How can a small helical protein cover exposed aromatic rings while also satisfying the hydroxyl groups and charges around them? That is the problem posed by this site on a DUF1801 domain-containing protein from Actinomycetes, where tryptophan and tyrosine lie among acidic and basic side chains.

Target sequence: MDAHEYVAAVPETHRALFERVDRLLREGRDDLETDLSYGILRYRRPGPARARRPALYLGVWEHGVSLYGWSADRDGGFGERHPDLLGGRGTLKLTQARAGEVPDEDLRALFAAALDGPQG

Starting minibinder: QSDERAADRRQAWRMLQGMEKELEAYLEDEEAREDIREDQFAFMDEIAEIAGPDPPPEFRELFERVARRLAQ

A model of the two together, with the target as the first chain:
């Protein structure tokens, strides 16, 4: 399975949510690379294959969409604004029921912090 | 409920297999291993929730094997 096949298999019940998140990830990043890693989607800025590059992972589950790979101490303020959407260590969980509570700007800030800045 | 979770368990299984493969691939690169370890801790937390309290034995065995390797 490749990334295109994974996207094609996203269930209809989560299609709109997935597409919203995917669109916001790509906004302003027309060269964003997408592949399958660990059996789920990986989004990275272009770079050398061996270089450590910022990456975000997206998995579609029965509950909705989970995002991984971002850092709680550099999240653009997301955790402070939406602490009840976080699970485990740096997992954002978006369900159909809760995704409407999250403004696009808050997701943009998270994605910018995770993908566009220095990663310490 | 349990039938609805079969697809989630299949995805979690594939993730666990990928994590084990990545940990093996970077055995000699401590910096790379540390980077993938942080991501993999987040994956393990979600996988534990998906698996629930009584996963199939082969799933539990793989989960515990990956957890041990992450702890190294």
């Amino acid at each position: 399975m490749d990334a295109h096949e994974y996207v094609a298999a996203v269930p209809e019940t989560h299609r709109a949510l997935f597409e919203r998140v995917d669109r916001l990830l790509r906004e302003g990043r027309d060269d964003l690379e997408t592949d399958l890693s660990y059996g789920i989607l990986r989004y990275r800025r272009p770079g050398p294959a061996r270089a450590r590059r910022p990456a975000l992972y997206l998995g579609v589950w029965e509950h909705g969409v989970s995002l991984y790979g971002w850092s709680a101490d550099r999240d653009g303020g997301f955790g402070e604004r939406h602490p009840d959407l976080l699970g485990g260590r740096g997992t954002l969980k978006l369900t159909q029921a809760r995704a409407g509570e999250v403004p696009d700007e808050d997701l943009r800030a998270l994605f910018a912090a995770a993908l566009d800045g220095p990663q310490g | 409920q349990s039938d609805e979770r079969a697809a989630d368990r299949r995805q979690a299984w594939r993730m666990l297999q990928g994590m084990e493969k990545e940990l093996e691939a970077y055995l000699e690169d401590e910096e790379a291993r540390e980077d993938i370890r942080e991501d993999q801790f987040a994956f393990m937390d979600e996988i534990a929730e998906i698996a629930g309290p009584d996963p199939p034995p082969e799933f539990r065995e793989l989960f515990e094997r990956v957890a041990r390797r992450l702890a190294q």

All structures are computed, and each effect comes from comparing predicted interfaces, with nothing measured. Mutations are always in the binder, and each design is built on and compared with the reference, the best design so far.

What does Q11N+D45V do to the starting binder?

Prediction: It ranks far worse. In the reference, Q11 on the first helix lies against target Y6, I40 and W61, hydrogen-bonding to Y6 and the V60 backbone. D45, on the second helix, forms a salt bridge with target R89. The shorter asparagine may not reach its partners, and valine has no charge, but the mutant cannot be placed reliably, so either loss could be responsible.

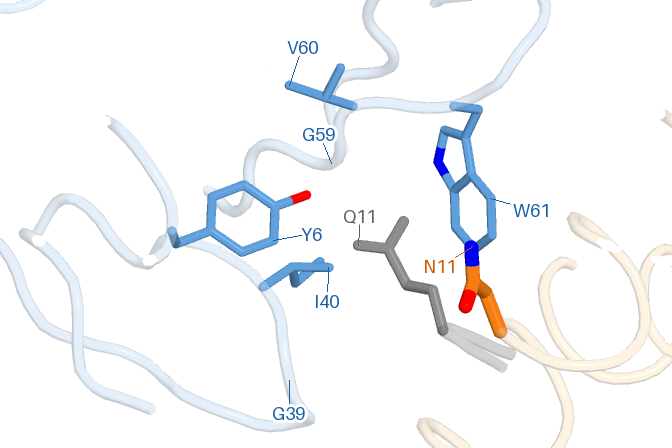
Q11N near target Y6, I40, V60 and W61, with the old side chain gray, the new one orange and target residues blue. Throughout, dashed lines are the polar contacts of just the one model drawn; only those that persist from model to model count as bonds in the text.

How does Y26M+Q40R fare?

Prediction: The pair is computed to be strongly unfavorable. Binder Q40, in the second helix, rests against target Y38 and hydrogen-bonds to it, whereas arginine only grazes it. M26 also gives up a faint contact with target R50. Binder E22 gains a hydrogen bond to Y38, which apparently does not make up for these losses.

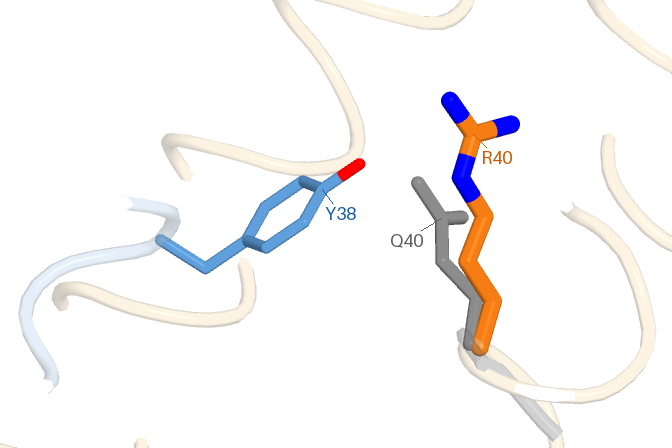
Q40R beside target Y38.

What follows from M19I+F43M?

Prediction: These mutations are predicted to be tolerated, and the reference stays. Binder I19 still touches target Y38, while M43 meets target Y38, Y57 and Y68 as phenylalanine does. Flexible, nonpolar methionine can fit against aromatic faces, which suggests that position 43 does not strictly need a ring.

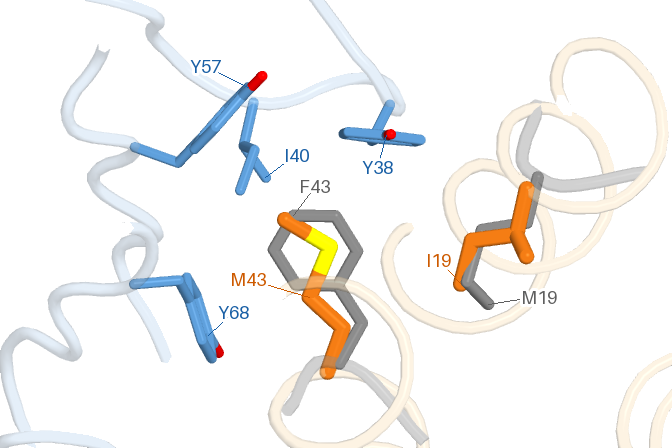
F43M and M19I with target Y38, I40, Y57 and Y68.

Where does M15F+E31R+D45E rank?

Prediction: Far worse than the reference, with no dependable binding arrangement. Binder M15 normally lies against target I40 and W61, where a rigid ring may fit poorly. E31R puts a positive charge at a position that adjoins target R52, and D45E lengthens the acid that pairs with target R89. Any of these could contribute.

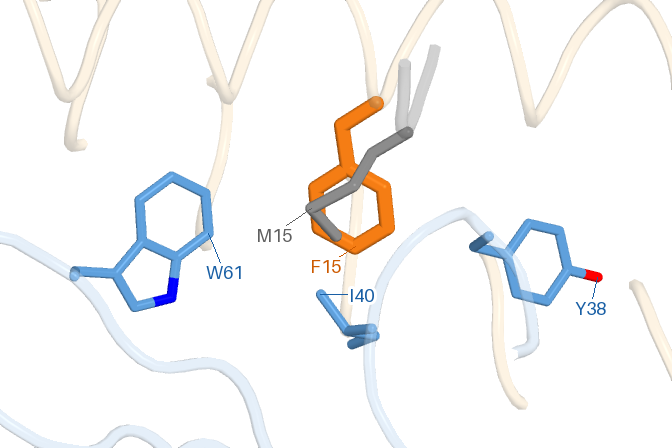
M15F near target Y38, I40 and W61.

What is the effect of M19N+D39H+F43M?

Prediction: The predicted effect is strongly negative, and the binder's placement becomes uncertain. Since F43M is tolerated alongside M19I, suspicion falls on the other mutations. N19 brings a polar amide to a nonpolar contact with target Y38, while H39 adds bulk where aspartate just brushes target Y57 and G69.

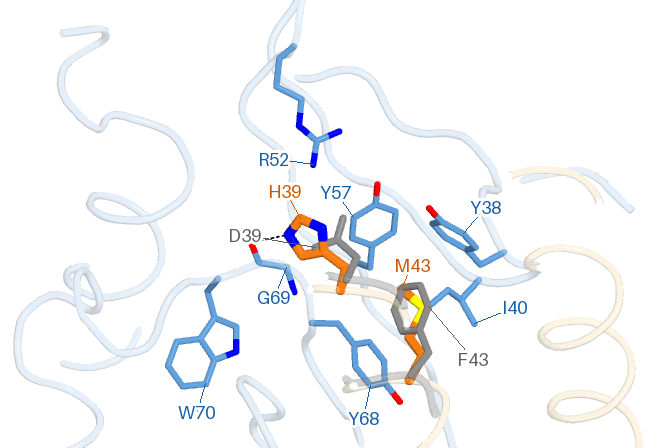
F43M and D39H near target Y38, Y57, Y68 and G69.

How does Q1S+A7R compare?

Prediction: It ranks better and becomes the reference. Neither original residue holds a steady target contact. Now S1, at the chain's start, hydrogen-bonds through its backbone to target E62, and R7 in the first helix leans on target P11. Binder E22 also gains a hydrogen bond to target Y38. Extending the interface plausibly helps, though neither mutation can be credited alone.

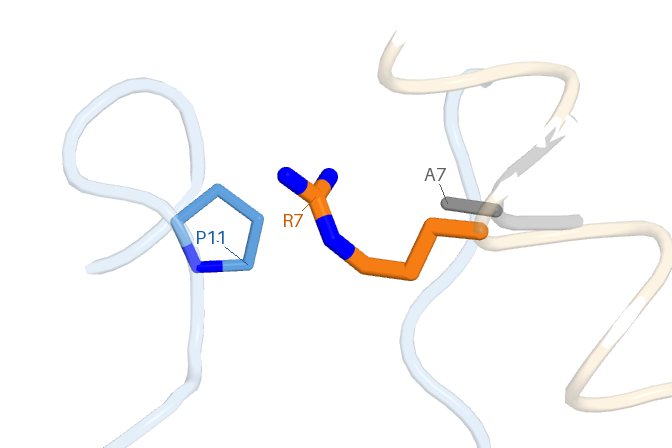
A7R next to target P11.

What happens with F43Y+E46M+I50T, all in the second helix?

Prediction: The combination is predicted to destabilize the complex greatly. In the reference, E46 hydrogen-bonds to target H63, S66 and Y68 and forms a salt bridge with K93. Methionine stays against the nearby rings but supplies none of these polar links. T50 largely loses the contact of isoleucine with target W61, and Y43 no longer reaches target I40. The lost carboxylate is a likely cause, although it is not isolated.

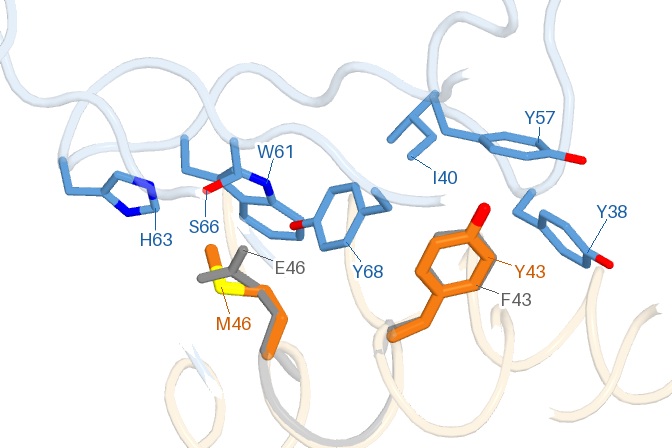
E46M and F43Y among target Y38, Y57, W61, H63, S66 and Y68.

How does the complex respond to R7Y+A12G?

Prediction: This design ranks far worse. Binder Y7 touches target V60 and W61 as well as P11, but G12 lacks the methyl group that rests on W61, and binder S1 and E4 lose their contacts with target E62. Glycine may also loosen the first helix, which could outweigh the tyrosine's wider reach.

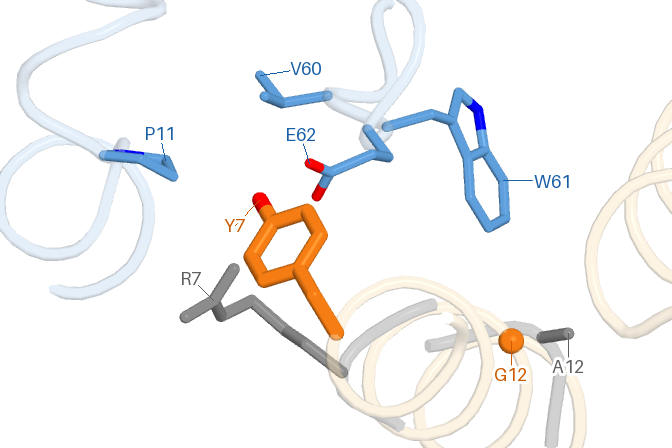
R7Y and A12G with target P11, V60, W61 and E62.

Does G18Y+E46D change the ranking?

Prediction: It ranks about the same and is not carried forward. Y18 in the first helix covers target Y38 and G39, where glycine offers almost nothing. D46 keeps the salt bridge to target K93 and hydrogen bonds to S66 and Y68, exchanging the bond to H63 for one to W61. A shorter acid thus seems workable. Binder D45 loses its polar links to target R89, so gains and losses may cancel.

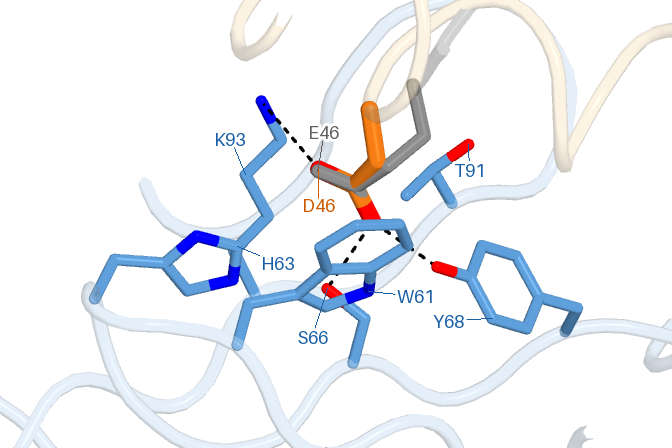
E46D among target W61, H63, S66, Y68 and K93.

What comes of E4L+G18Y+I36V?

Prediction: The set is computed to be favorable and joins Q1S+A7R in the reference. E4L removes a negative charge close to target E62 and adds a nonpolar contact with target P11. Y18 again covers target Y38 and G39, while V36 remains marginal to the interface. Relief of repulsion and broader packing are both reasonable explanations, and their shares are unknown.

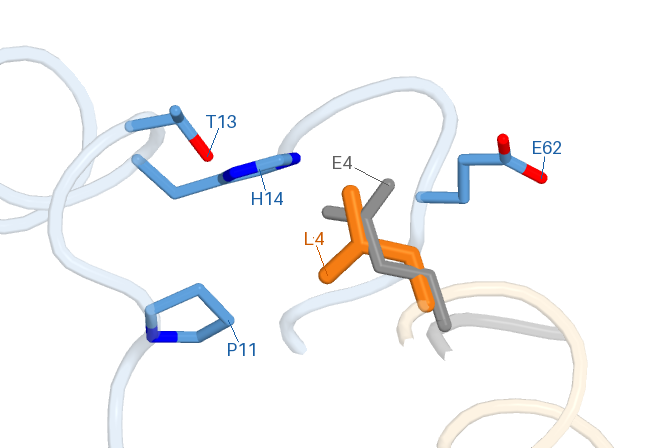
E4L near target P11, H14 and E62.

How does R5K+F41A+E46R perform?

Prediction: It ranks worse. Binder K5 gains a salt bridge with target E62, and A41 still touches target R89. R46, however, places a positive charge beside target K93 and forfeits the hydrogen bonds to H63, S66 and Y68. Turning attraction into repulsion there probably costs more than the new ion pair returns.

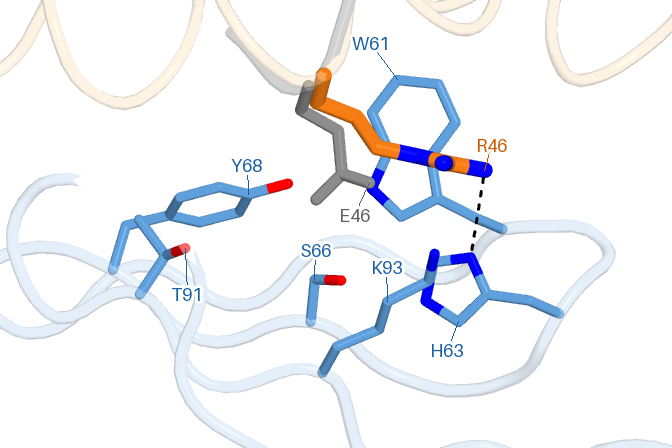
E46R with target W61, H63, S66, Y68 and K93.

What about R5A+E46W?

Prediction: The pair is predicted to be severely damaging. Binder position 5 only skims target E62 before and after, which points toward E46W. Tryptophan contacts target W61, H63 and K93 without the acid's hydrogen bonds or salt bridge. Its bulk may also shift the binder, since M15 loses contact with target I40, and Y18 with target G39.

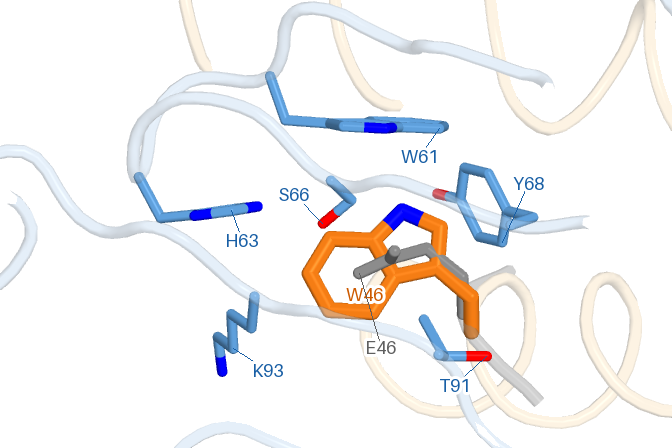
E46W with target W61, H63, S66, Y68 and K93.

Where does L4W+E49Y stand?

Prediction: Its predicted effect is negative. W4 spreads onto target H14 and W61 while retaining P11 and E62. On the second helix, Y49 trades a salt bridge with target K93 for glancing contacts with H63 and K93. Losing that charge pair may explain the result, though the large ring at position 4 could also disturb the fit, as binder D8 no longer packs against target E62.

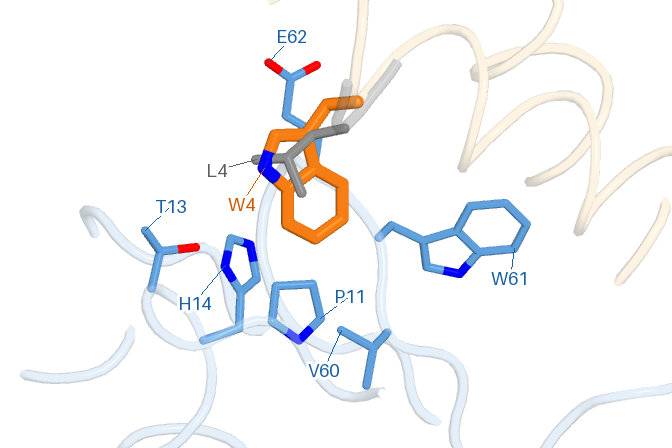
L4W near target P11, H14, W61 and E62.

What does F41I+E49D do?

Prediction: It is computed to be neutral, leaving the reference in place. I41 lies against target R89 as phenylalanine does, and D49 preserves the salt bridge with target K93. Charge therefore seems to matter more than length at position 49.

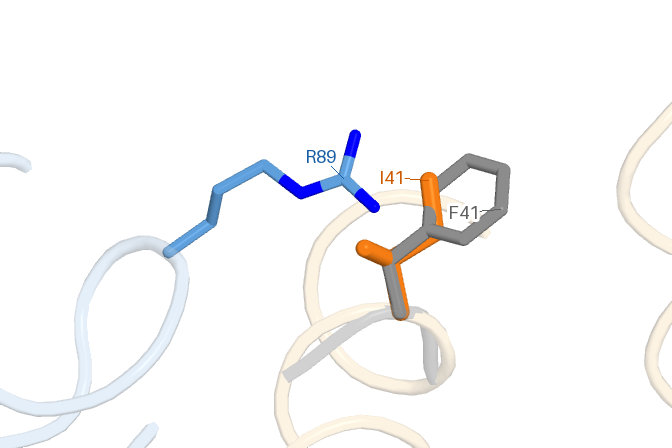
F41I beside target R89.

How does R7Y+D8N+D35R rank?

Prediction: Worse than the reference. Y7 and N8 keep their predecessors' packing and hydrogen bonds to the target backbone, and N8 removes a like-charge approach to target E62, so these contacts do not explain the decline. R35 loses the contact of aspartate with target R52, perhaps through repulsion. Binder D45 also loses its contact with target G88 and its bond to the R89 backbone.

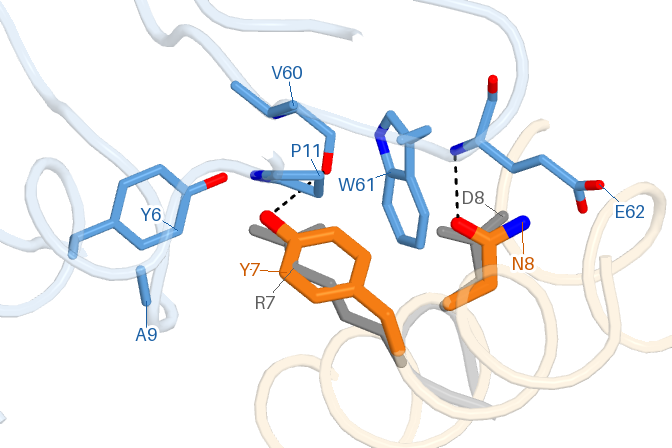
R7Y and D8N near target P11, V60, W61 and E62.

What results from R7D+R14L?

Prediction: The pair is computed to be unfavorable. In the reference, R7 reaches target P11 and hydrogen-bonds to the V60 backbone, whereas the short aspartate holds no lasting contact. Binder Q11 also lets go of target Y6, while gaining a bond to the G39 backbone. Position 14 is peripheral in both designs, making R7D the likelier cause.

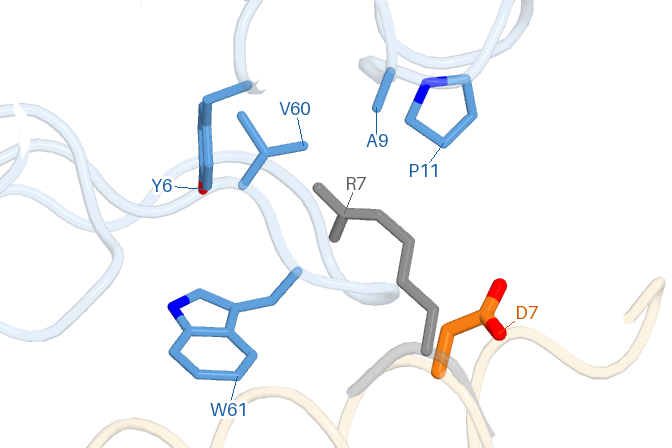
R7D near target Y6, P11, V60 and W61.

The best design overall carries Q1S+E4L+A7R+G18Y+I36V. It ranks better than the start, and its interface is predicted with confidence.

Final sequence: SSDLRARDRRQAWRMLQYMEKELEAYLEDEEAREDVREDQFAFMDEIAEIAGPDPPPEFRELFERVARRLAQ

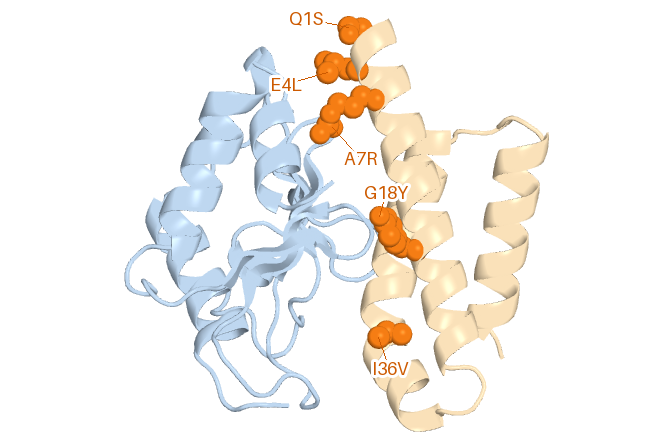
The final complex, with the target pale blue, the binder pale orange and side chains that differ from the start as orange spheres.

The predictions favor a binder that covers the target's aromatic surface while preserving the polar links around it. Binder A12, M15 and I50 surround target W61, and Y18 and M19 meet target Y38. A nonpolar residue at 43, phenylalanine or methionine, lies against the target's tyrosines. Glutamines at 11 and 40 combine packing with hydrogen bonds to target Y6 and Y38, respectively. Near target P11 and E62, the favored combination is S1, an uncharged leucine at 4 and a long arginine at 7.

Acids are favored at binder positions 46 and 49, facing target K93, with glutamate or aspartate accepted at each. The evidence is most consistent at 46, where every design lacking the acid ranks worse. Aspartate remains the best-supported choice at 45, beside target R89.

Because the mutations come in groups, the cautions are inferences. The predictions argue against a basic or hydrophobic residue at 46, glycine at 12, asparagine at 11 or 19, arginine at 35 or 40, and aspartate at 7. They also disfavor designs that add bulky rings while giving up established hydrogen bonds and salt bridges.